Target, a CHAD domain-containing protein from Dulcicalothrix desertica (possibly one domain of it): MTSTTLLRSYLRGMTKLQIEQSLDSNYEVLHSLRKQAKRLRSQMELFTEFYGSNYAEHLTEVKNVQNILGEIYNSDVLEDWLIDVFGKDFTENLPTLTNLLVDKRHQLWQQWVLTRKHHTQSDKRNQMYLAILHQL

Starting nanobody, numbered sequentially along its chain: QVQLQESGGGLVQAGGSLRLSCAASGSLLRLYPVTWYRQAPGKQREWVATMDIVGTIKYASSVEGRFTLSRDNAKNTVYLQMNSLKPEDTAVYYCNLPRFRGDYWGQGTQVTVSS

Modelled complex:
């Protein structure tokens, strides 16, 4: 029951990203999706050893969503800290660090775009739904 | 707090063009997706266009083919080129950097398209 509700919410969030063209820029939806992925992962981890490789594969996919969005969130935390300590001009005063941050966020957004496309394909969404519900 | 500065708005006749600019202190535009919204009087703010960090650009269907986003990293500026303007494009246009920990917004620039 709880896992089914979490799965439905997670898939709804991923589907919104496919339908709404501005959704990648909507932090409220991305933040909600990150939390839903964390909760769904926790539920699925309770049952990994009792269910087959399809379940474990989809758990890995949920973990990946949580990781990518979590790393983007942590990059925002780091940027807030850099502004607090070094001021708004840190990007000019710390060019090497700024380039590392740009490179890291670029890699994370590339990973997110690919991950989102993978999860929003109708076949993958249906396969995840069936695998999770048949095992739960 | 970080502020975005929009510029380039004004009054233009239908069919005309304007180029909006969005600048941020500290080269912050390189760190985030850049989004434009607009808000007409009495209406909700509506999404116009987004450039993500990797350079993929998406437009609202109402402006696709007429508006073009671009970025000049040397000037730390993002541009919204608006061609073939229509009276329904009249709005305050806002630049936005979406963030998990709270978006950065500009003050807006007025675009008025007369028929």

The site is mostly helical. The binder's CDR1 and CDR2 meet the target stretch from Asn99 to Gln110, while CDR3 lies near the target's His31, Tyr73 and the acidic Asp76, Glu79 and Asp80. All structures and outcomes here are computed, and none has been measured in an experiment.

## Candidate 1

The binder takes asparagine in place of Ser27 and valine in place of Thr35, both in CDR1, and methionine in place of Ile53 in CDR2. Predicted affinity increases. Asn27 keeps the backbone hydrogen bond to target Thr91, and Val35, like threonine, only grazes target Ser25. Met53 still lies against the target's Arg105 and His106 but also reaches Trp109. That added contact may help, though the three changes share the result. All are carried into the working design.

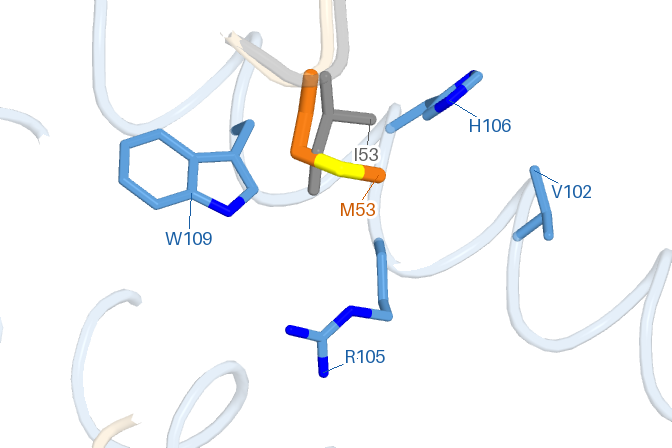
Methionine in place of Ile53 near target Arg105, His106 and Trp109, with the old side chain gray, the new one orange and the target blue. Dashes in these pictures mark polar contacts in a single prediction; the text goes by what most predictions agree on, which may be fewer bonds.

## Candidate 2

With tyrosine in place of Arg99 in CDR3, the nanobody is predicted to bind more tightly. Arginine forms salt bridges with target Glu79 and Asp80 and a hydrogen bond to the Asp76 backbone. Tyrosine trades these for packing against target Ile83, and the pose shifts: binder Ser25 and Asn27 now hydrogen-bond to target Glu92 and Asn99, respectively. Nonpolar packing and the new seating apparently outweigh the lost charge pairs. Tyr99 joins the working design.

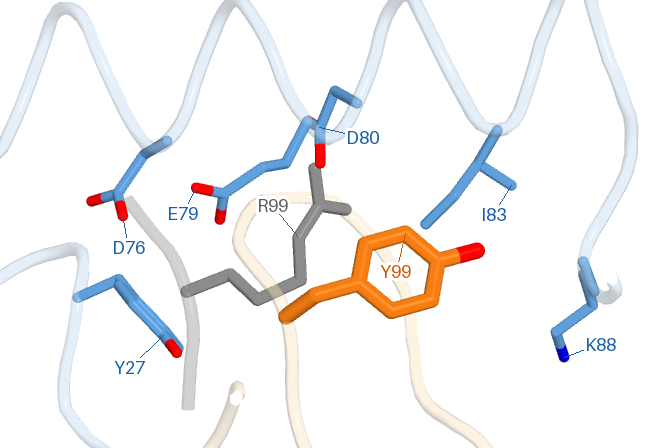
Tyrosine in place of Arg99, with target Asp76, Glu79, Asp80 and Ile83.

## Candidate 3

Histidine goes in place of Asn27, with tyrosine in place of Asp52 and tryptophan in place of Met53 in CDR2. Predicted affinity decreases sharply. In the working design, Asn27 bonds to target Asn99, Asp52 sits near the like-charged target Asp24, and Met53 meets target Trp109. The candidate has no reliable pose, so crowding by three rings is only a guess.

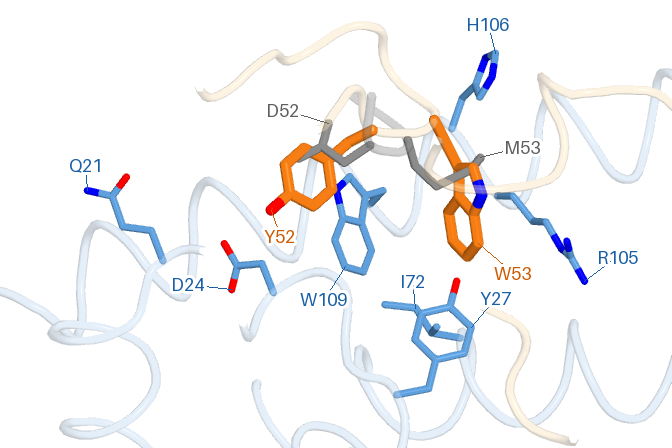
Tryptophan in place of Met53 and tyrosine in place of Asp52, with target Asp24, His106 and Trp109.

## Candidate 4

Glycine in place of Phe100 in CDR3 is predicted to destabilize the complex greatly. The phenyl ring nestles among the target's Tyr27, His31, Tyr73, Asp76 and Asp80, whereas glycine holds no lasting contact. Removing the ring probably empties an important hollow and loosens the loop. The working design keeps Phe100.

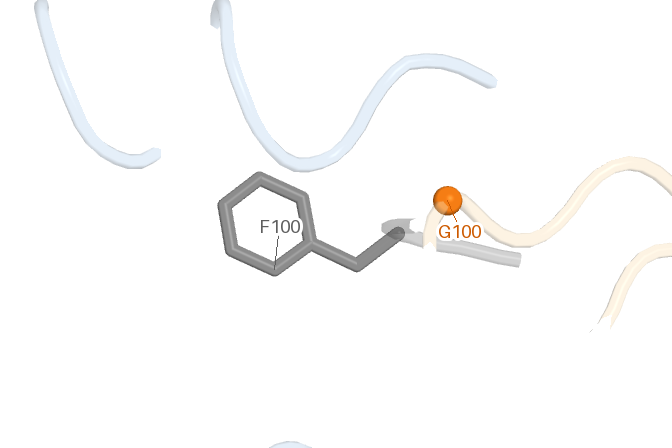
Glycine in place of Phe100, with the old binder laid onto the new pose and no target residue close enough to draw.

## Candidate 5

With valine in place of Tyr32 in CDR1, the binder is predicted to bind far more weakly. Tyrosine hydrogen-bonds to target Glu79 and rests against target Arg105. No dependable pose emerges for the candidate, but valine presumably lacks both the reach and the hydroxyl to link these residues.

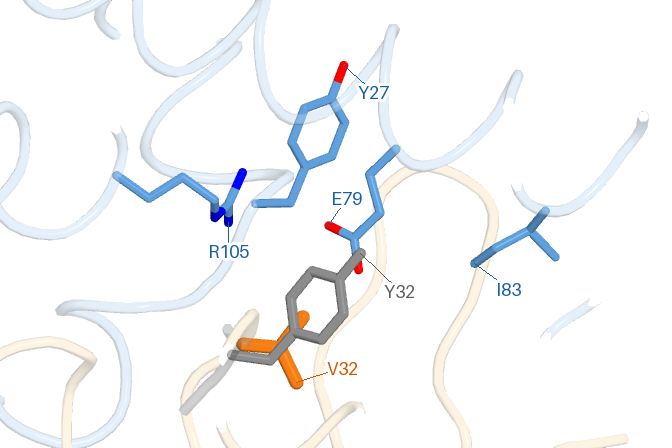
Valine in place of Tyr32, with target Glu79 and Arg105.

## Candidate 6

CDR3 receives methionine in place of Tyr99, leucine in place of Phe100 and glycine in place of Asp103. Together they are predicted to diminish binding substantially. The pose moves, and although Met99 still meets target Ile83, Leu100 exchanges the ring's broad contacts for target Val77 alone. Gly103 loses the backbone hydrogen bond to target Lys88. Either loss could contribute.

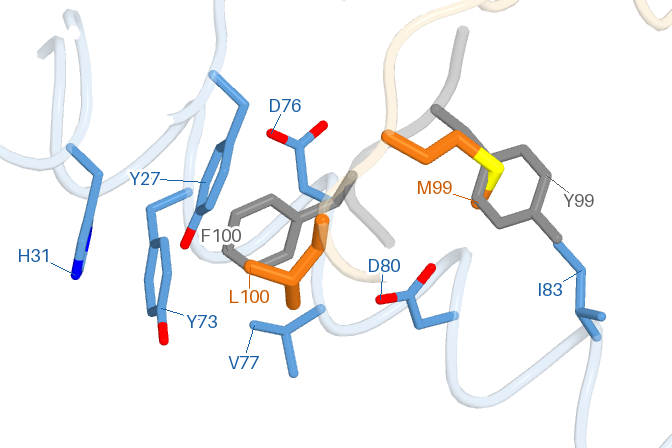
Leucine in place of Phe100 and methionine in place of Tyr99, with target Tyr27, His31, Val77 and Ile83.

## Candidate 7

This candidate has tyrosine in place of Leu28 and isoleucine in place of Leu31 in CDR1, plus proline in place of Tyr104 in CDR3. Predicted affinity decreases steeply. In a shifted pose, Tyr28 hydrogen-bonds to target Glu79, where leucine only brushes target Thr91. Ile31 picks up target His106 but loses Leu101 and the backbone bond to Arg105. Pro104 gives up tyrosine's hold on target Ile83 and Lys88. The gains seem too small to cover the losses.

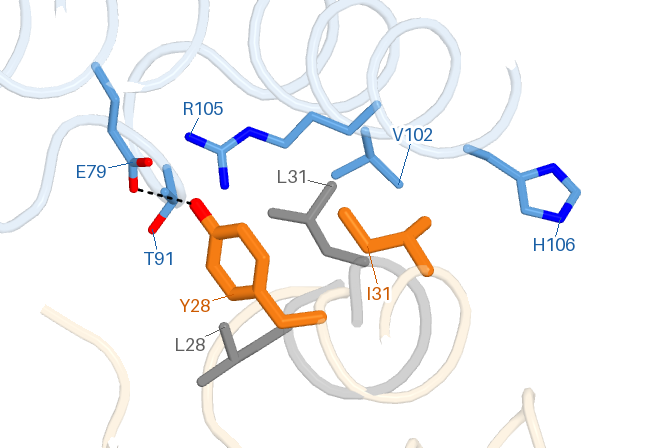
Isoleucine in place of Leu31 and tyrosine in place of Leu28, with target Glu79, Val102 and Arg105 and the old binder laid onto the new pose.

## Candidate 8

Isoleucine in place of Met53 restores the starting residue and is predicted to destabilize the complex severely. Methionine lies against target Trp109, while the isoleucine candidate cannot be placed with confidence. A long, flexible side chain probably suits that indole better than a branched one. This isolates the value of Met53, at least alongside Tyr99.

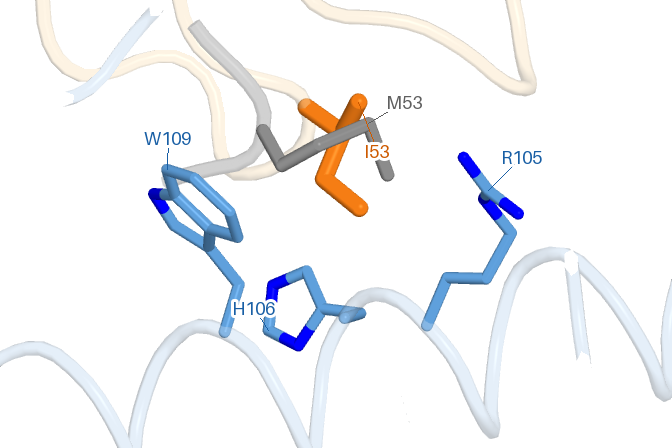
Isoleucine in place of Met53, with target Arg105, His106 and Trp109.

## Candidate 9

Glutamate in place of Tyr104 is predicted to diminish binding markedly. Tyrosine covers target Ile83 and Lys88 and hydrogen-bonds to the Lys88 backbone. Glutamate forms a salt bridge with that lysine instead, but the pose shifts and the binder's bonds to target Glu92 and Asn99 disappear. A charge pair appears to be a poor substitute for the ring's packing.

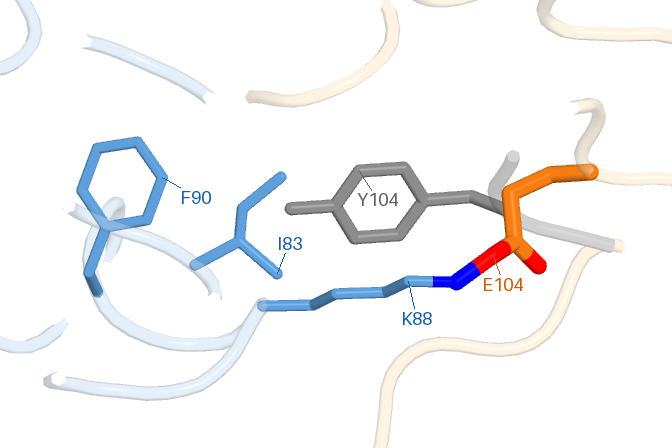
Glutamate in place of Tyr104, with target Ile83, Lys88 and Phe90.

## Candidate 10

The changes are tryptophan in place of Leu31, valine in place of Pro98 in CDR3, and tyrosine in place of Phe100. The nanobody is predicted to bind much more weakly. Leu31 fits against target Leu101, Val102 and Arg105, Pro98 against target Ser25, and Phe100 in its hollow. Larger rings may overfill these spaces, but without a trustworthy pose the cause stays open.

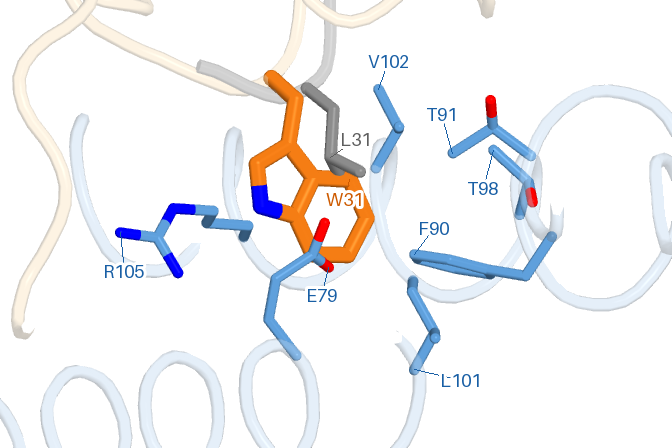
Tryptophan in place of Leu31, with target Leu101, Val102 and Arg105.

## Candidate 11

With isoleucine in place of Val35, predicted affinity decreases greatly. Valine has no stable target contact, and isoleucine gains one with target Ser25. Elsewhere, binder Tyr32 leaves target Arg105 and binder Val54 leaves target Val113. The extra methylene may nudge the loops, though the contacts do not really explain so large a drop.

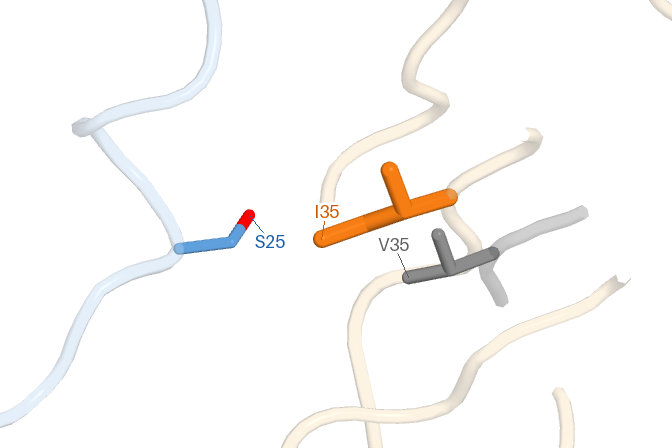
Isoleucine in place of Val35, with target Ser25.

## Candidate 12

Serine in place of Asn27, isoleucine in place of Met53 and arginine in place of Tyr99 bring back three starting residues. They are predicted to destabilize the complex considerably. As the pose shifts, Arg99 regains its salt bridges to target Glu79 and Asp80 but leaves Ile83. Ile53 meets target His106 rather than Trp109, and Ser27 lacks the bond to target Asn99. The result agrees with the single changes at positions 53 and 99.

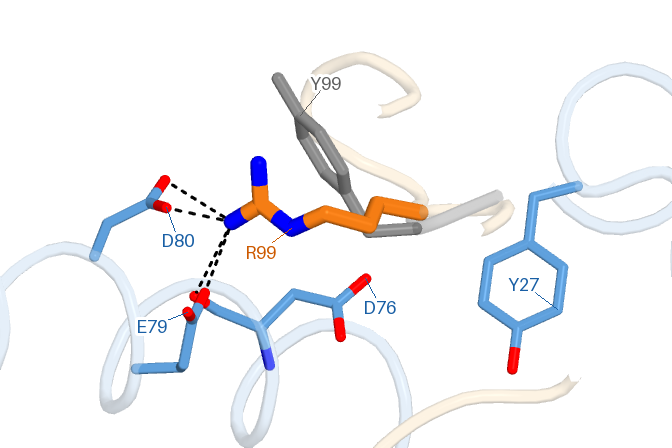
Arginine in place of Tyr99, with target Asp76, Glu79 and Asp80 and the old binder laid onto the new pose.

## Candidate 13

The binder takes isoleucine in place of Leu28, histidine in place of Phe100 and methionine in place of Arg101 in CDR3. Predicted affinity decreases by a wide margin. Ile28, like leucine, hardly reaches target Thr91. His100 hydrogen-bonds to target Asp80 but loses His31 and Tyr73. Met101 only skims target Asp80, which Arg101 holds through packing and a backbone hydrogen bond. The thinner CDR3 contact is the likeliest cause.

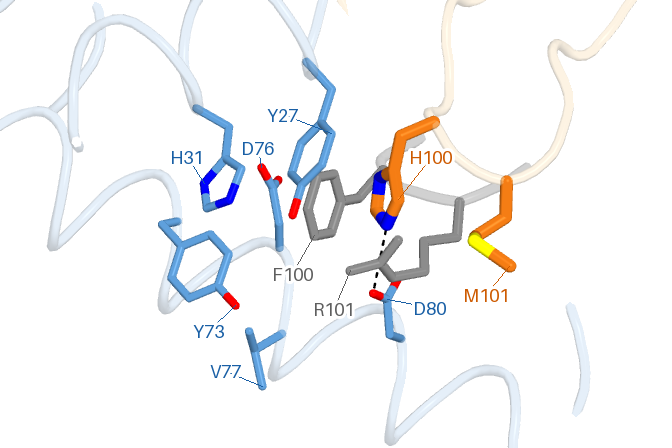
Histidine in place of Phe100 and methionine in place of Arg101, with target His31, Tyr73 and Asp80.

## Candidate 14

Glycine in place of Arg30 in CDR1, glycine in place of Val35 and lysine in place of Arg101 are predicted to diminish binding severely. Arg30 lies against target Val102 and bonds through its backbone to target His106, while Arg101 engages target Asp80. Lysine preserves the charge, but two glycines may leave CDR1 too mobile. No credible pose is available to check this.

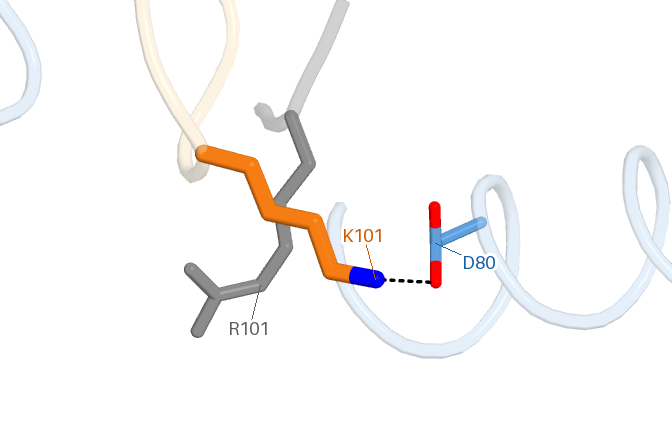
Lysine in place of Arg101, with target Asp80.

## Candidate 15

With tyrosine in place of Leu31, isoleucine in place of Pro33 in CDR1 and tyrosine in place of Phe100, the binder is predicted to bind far more weakly. Pro33 only brushes target Ser25 and Tyr27, but may shape its loop. As in candidate 10, an aromatic residue at position 31 accompanies Tyr100 and the pose is uncertain, so their effects cannot be separated.

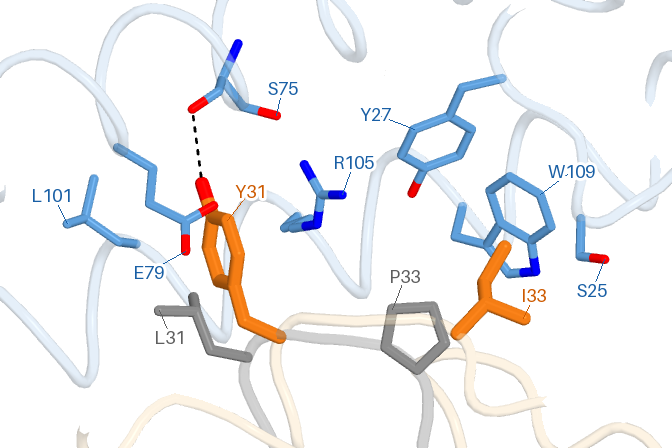
Tyrosine in place of Leu31 and isoleucine in place of Pro33, with target Ser25, Tyr27, Leu101 and Arg105.

## Candidate 16

Methionine in place of Pro98 is predicted to destabilize the complex strongly. Proline sits against target Ser25, and its backbone hydrogen-bonds to target Tyr27. The candidate settles into no clear pose. Proline's rigidity may set the path of CDR3, which would also fit the result with valine in candidate 10.

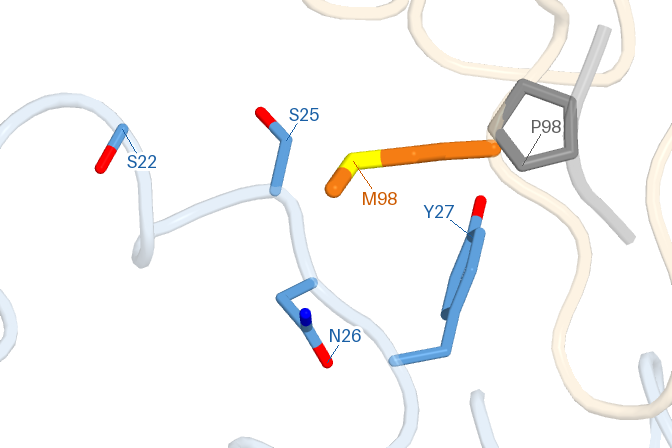
Methionine in place of Pro98, with target Ser25 and Tyr27.

## Candidate 17

With glutamate in place of Val54 in CDR2, predicted affinity decreases sharply. Valine tucks against the target's Trp109, Gln110 and Val113. The candidate's placement is unreliable, but burying a carboxylate on this largely nonpolar patch is probably costly.

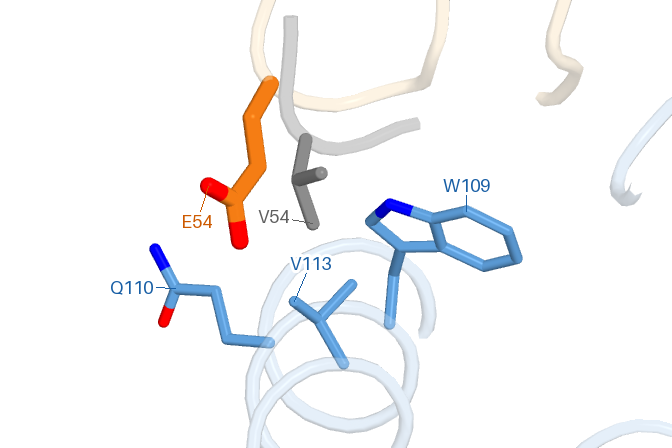
Glutamate in place of Val54, with target Trp109, Gln110 and Val113.

## The resulting design

Candidate 2 is the best overall, carrying Asn27, Val35, Met53 and Tyr99. It is predicted to bind far more tightly than the starting nanobody, with moderate confidence in the modelled interface.

Final sequence: QVQLQESGGGLVQAGGSLRLSCAASGNLLRLYPVVWYRQAPGKQREWVATMDMVGTIKYASSVEGRFTLSRDNAKNTVYLQMNSLKPEDTAVYYCNLPYFRGDYWGQGTQVTVSS

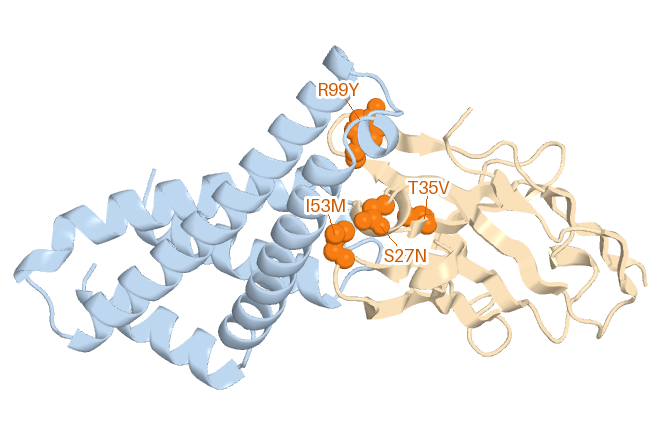
The whole final complex, with the target pale blue, the binder pale orange and side chains that differ from the start as orange spheres.

## What the target wants

The predictions favor aromatic packing from CDR3: binder Phe100 in the hollow by target Tyr27, His31 and Tyr73, and binder Tyr99 and Tyr104 against target Ile83, with Pro98 leading into them. In CDR1 they favor Tyr32 linking target Glu79 and Arg105. In CDR2 they favor flexible Met53 and small, nonpolar Val54 around target Trp109. Binder Asn27, Arg30, Leu31 and Arg101 also make modelled contacts worth preserving, although they are only changed in combinations.

The predictions disfavor trading those rings for salt bridges at binder positions 99 and 104, shrinking positions 32 or 100, putting isoleucine at 35 or 53, and placing an acidic side chain at 54. Despite the site's many charges, close packing appears to count for more here than added charge pairs.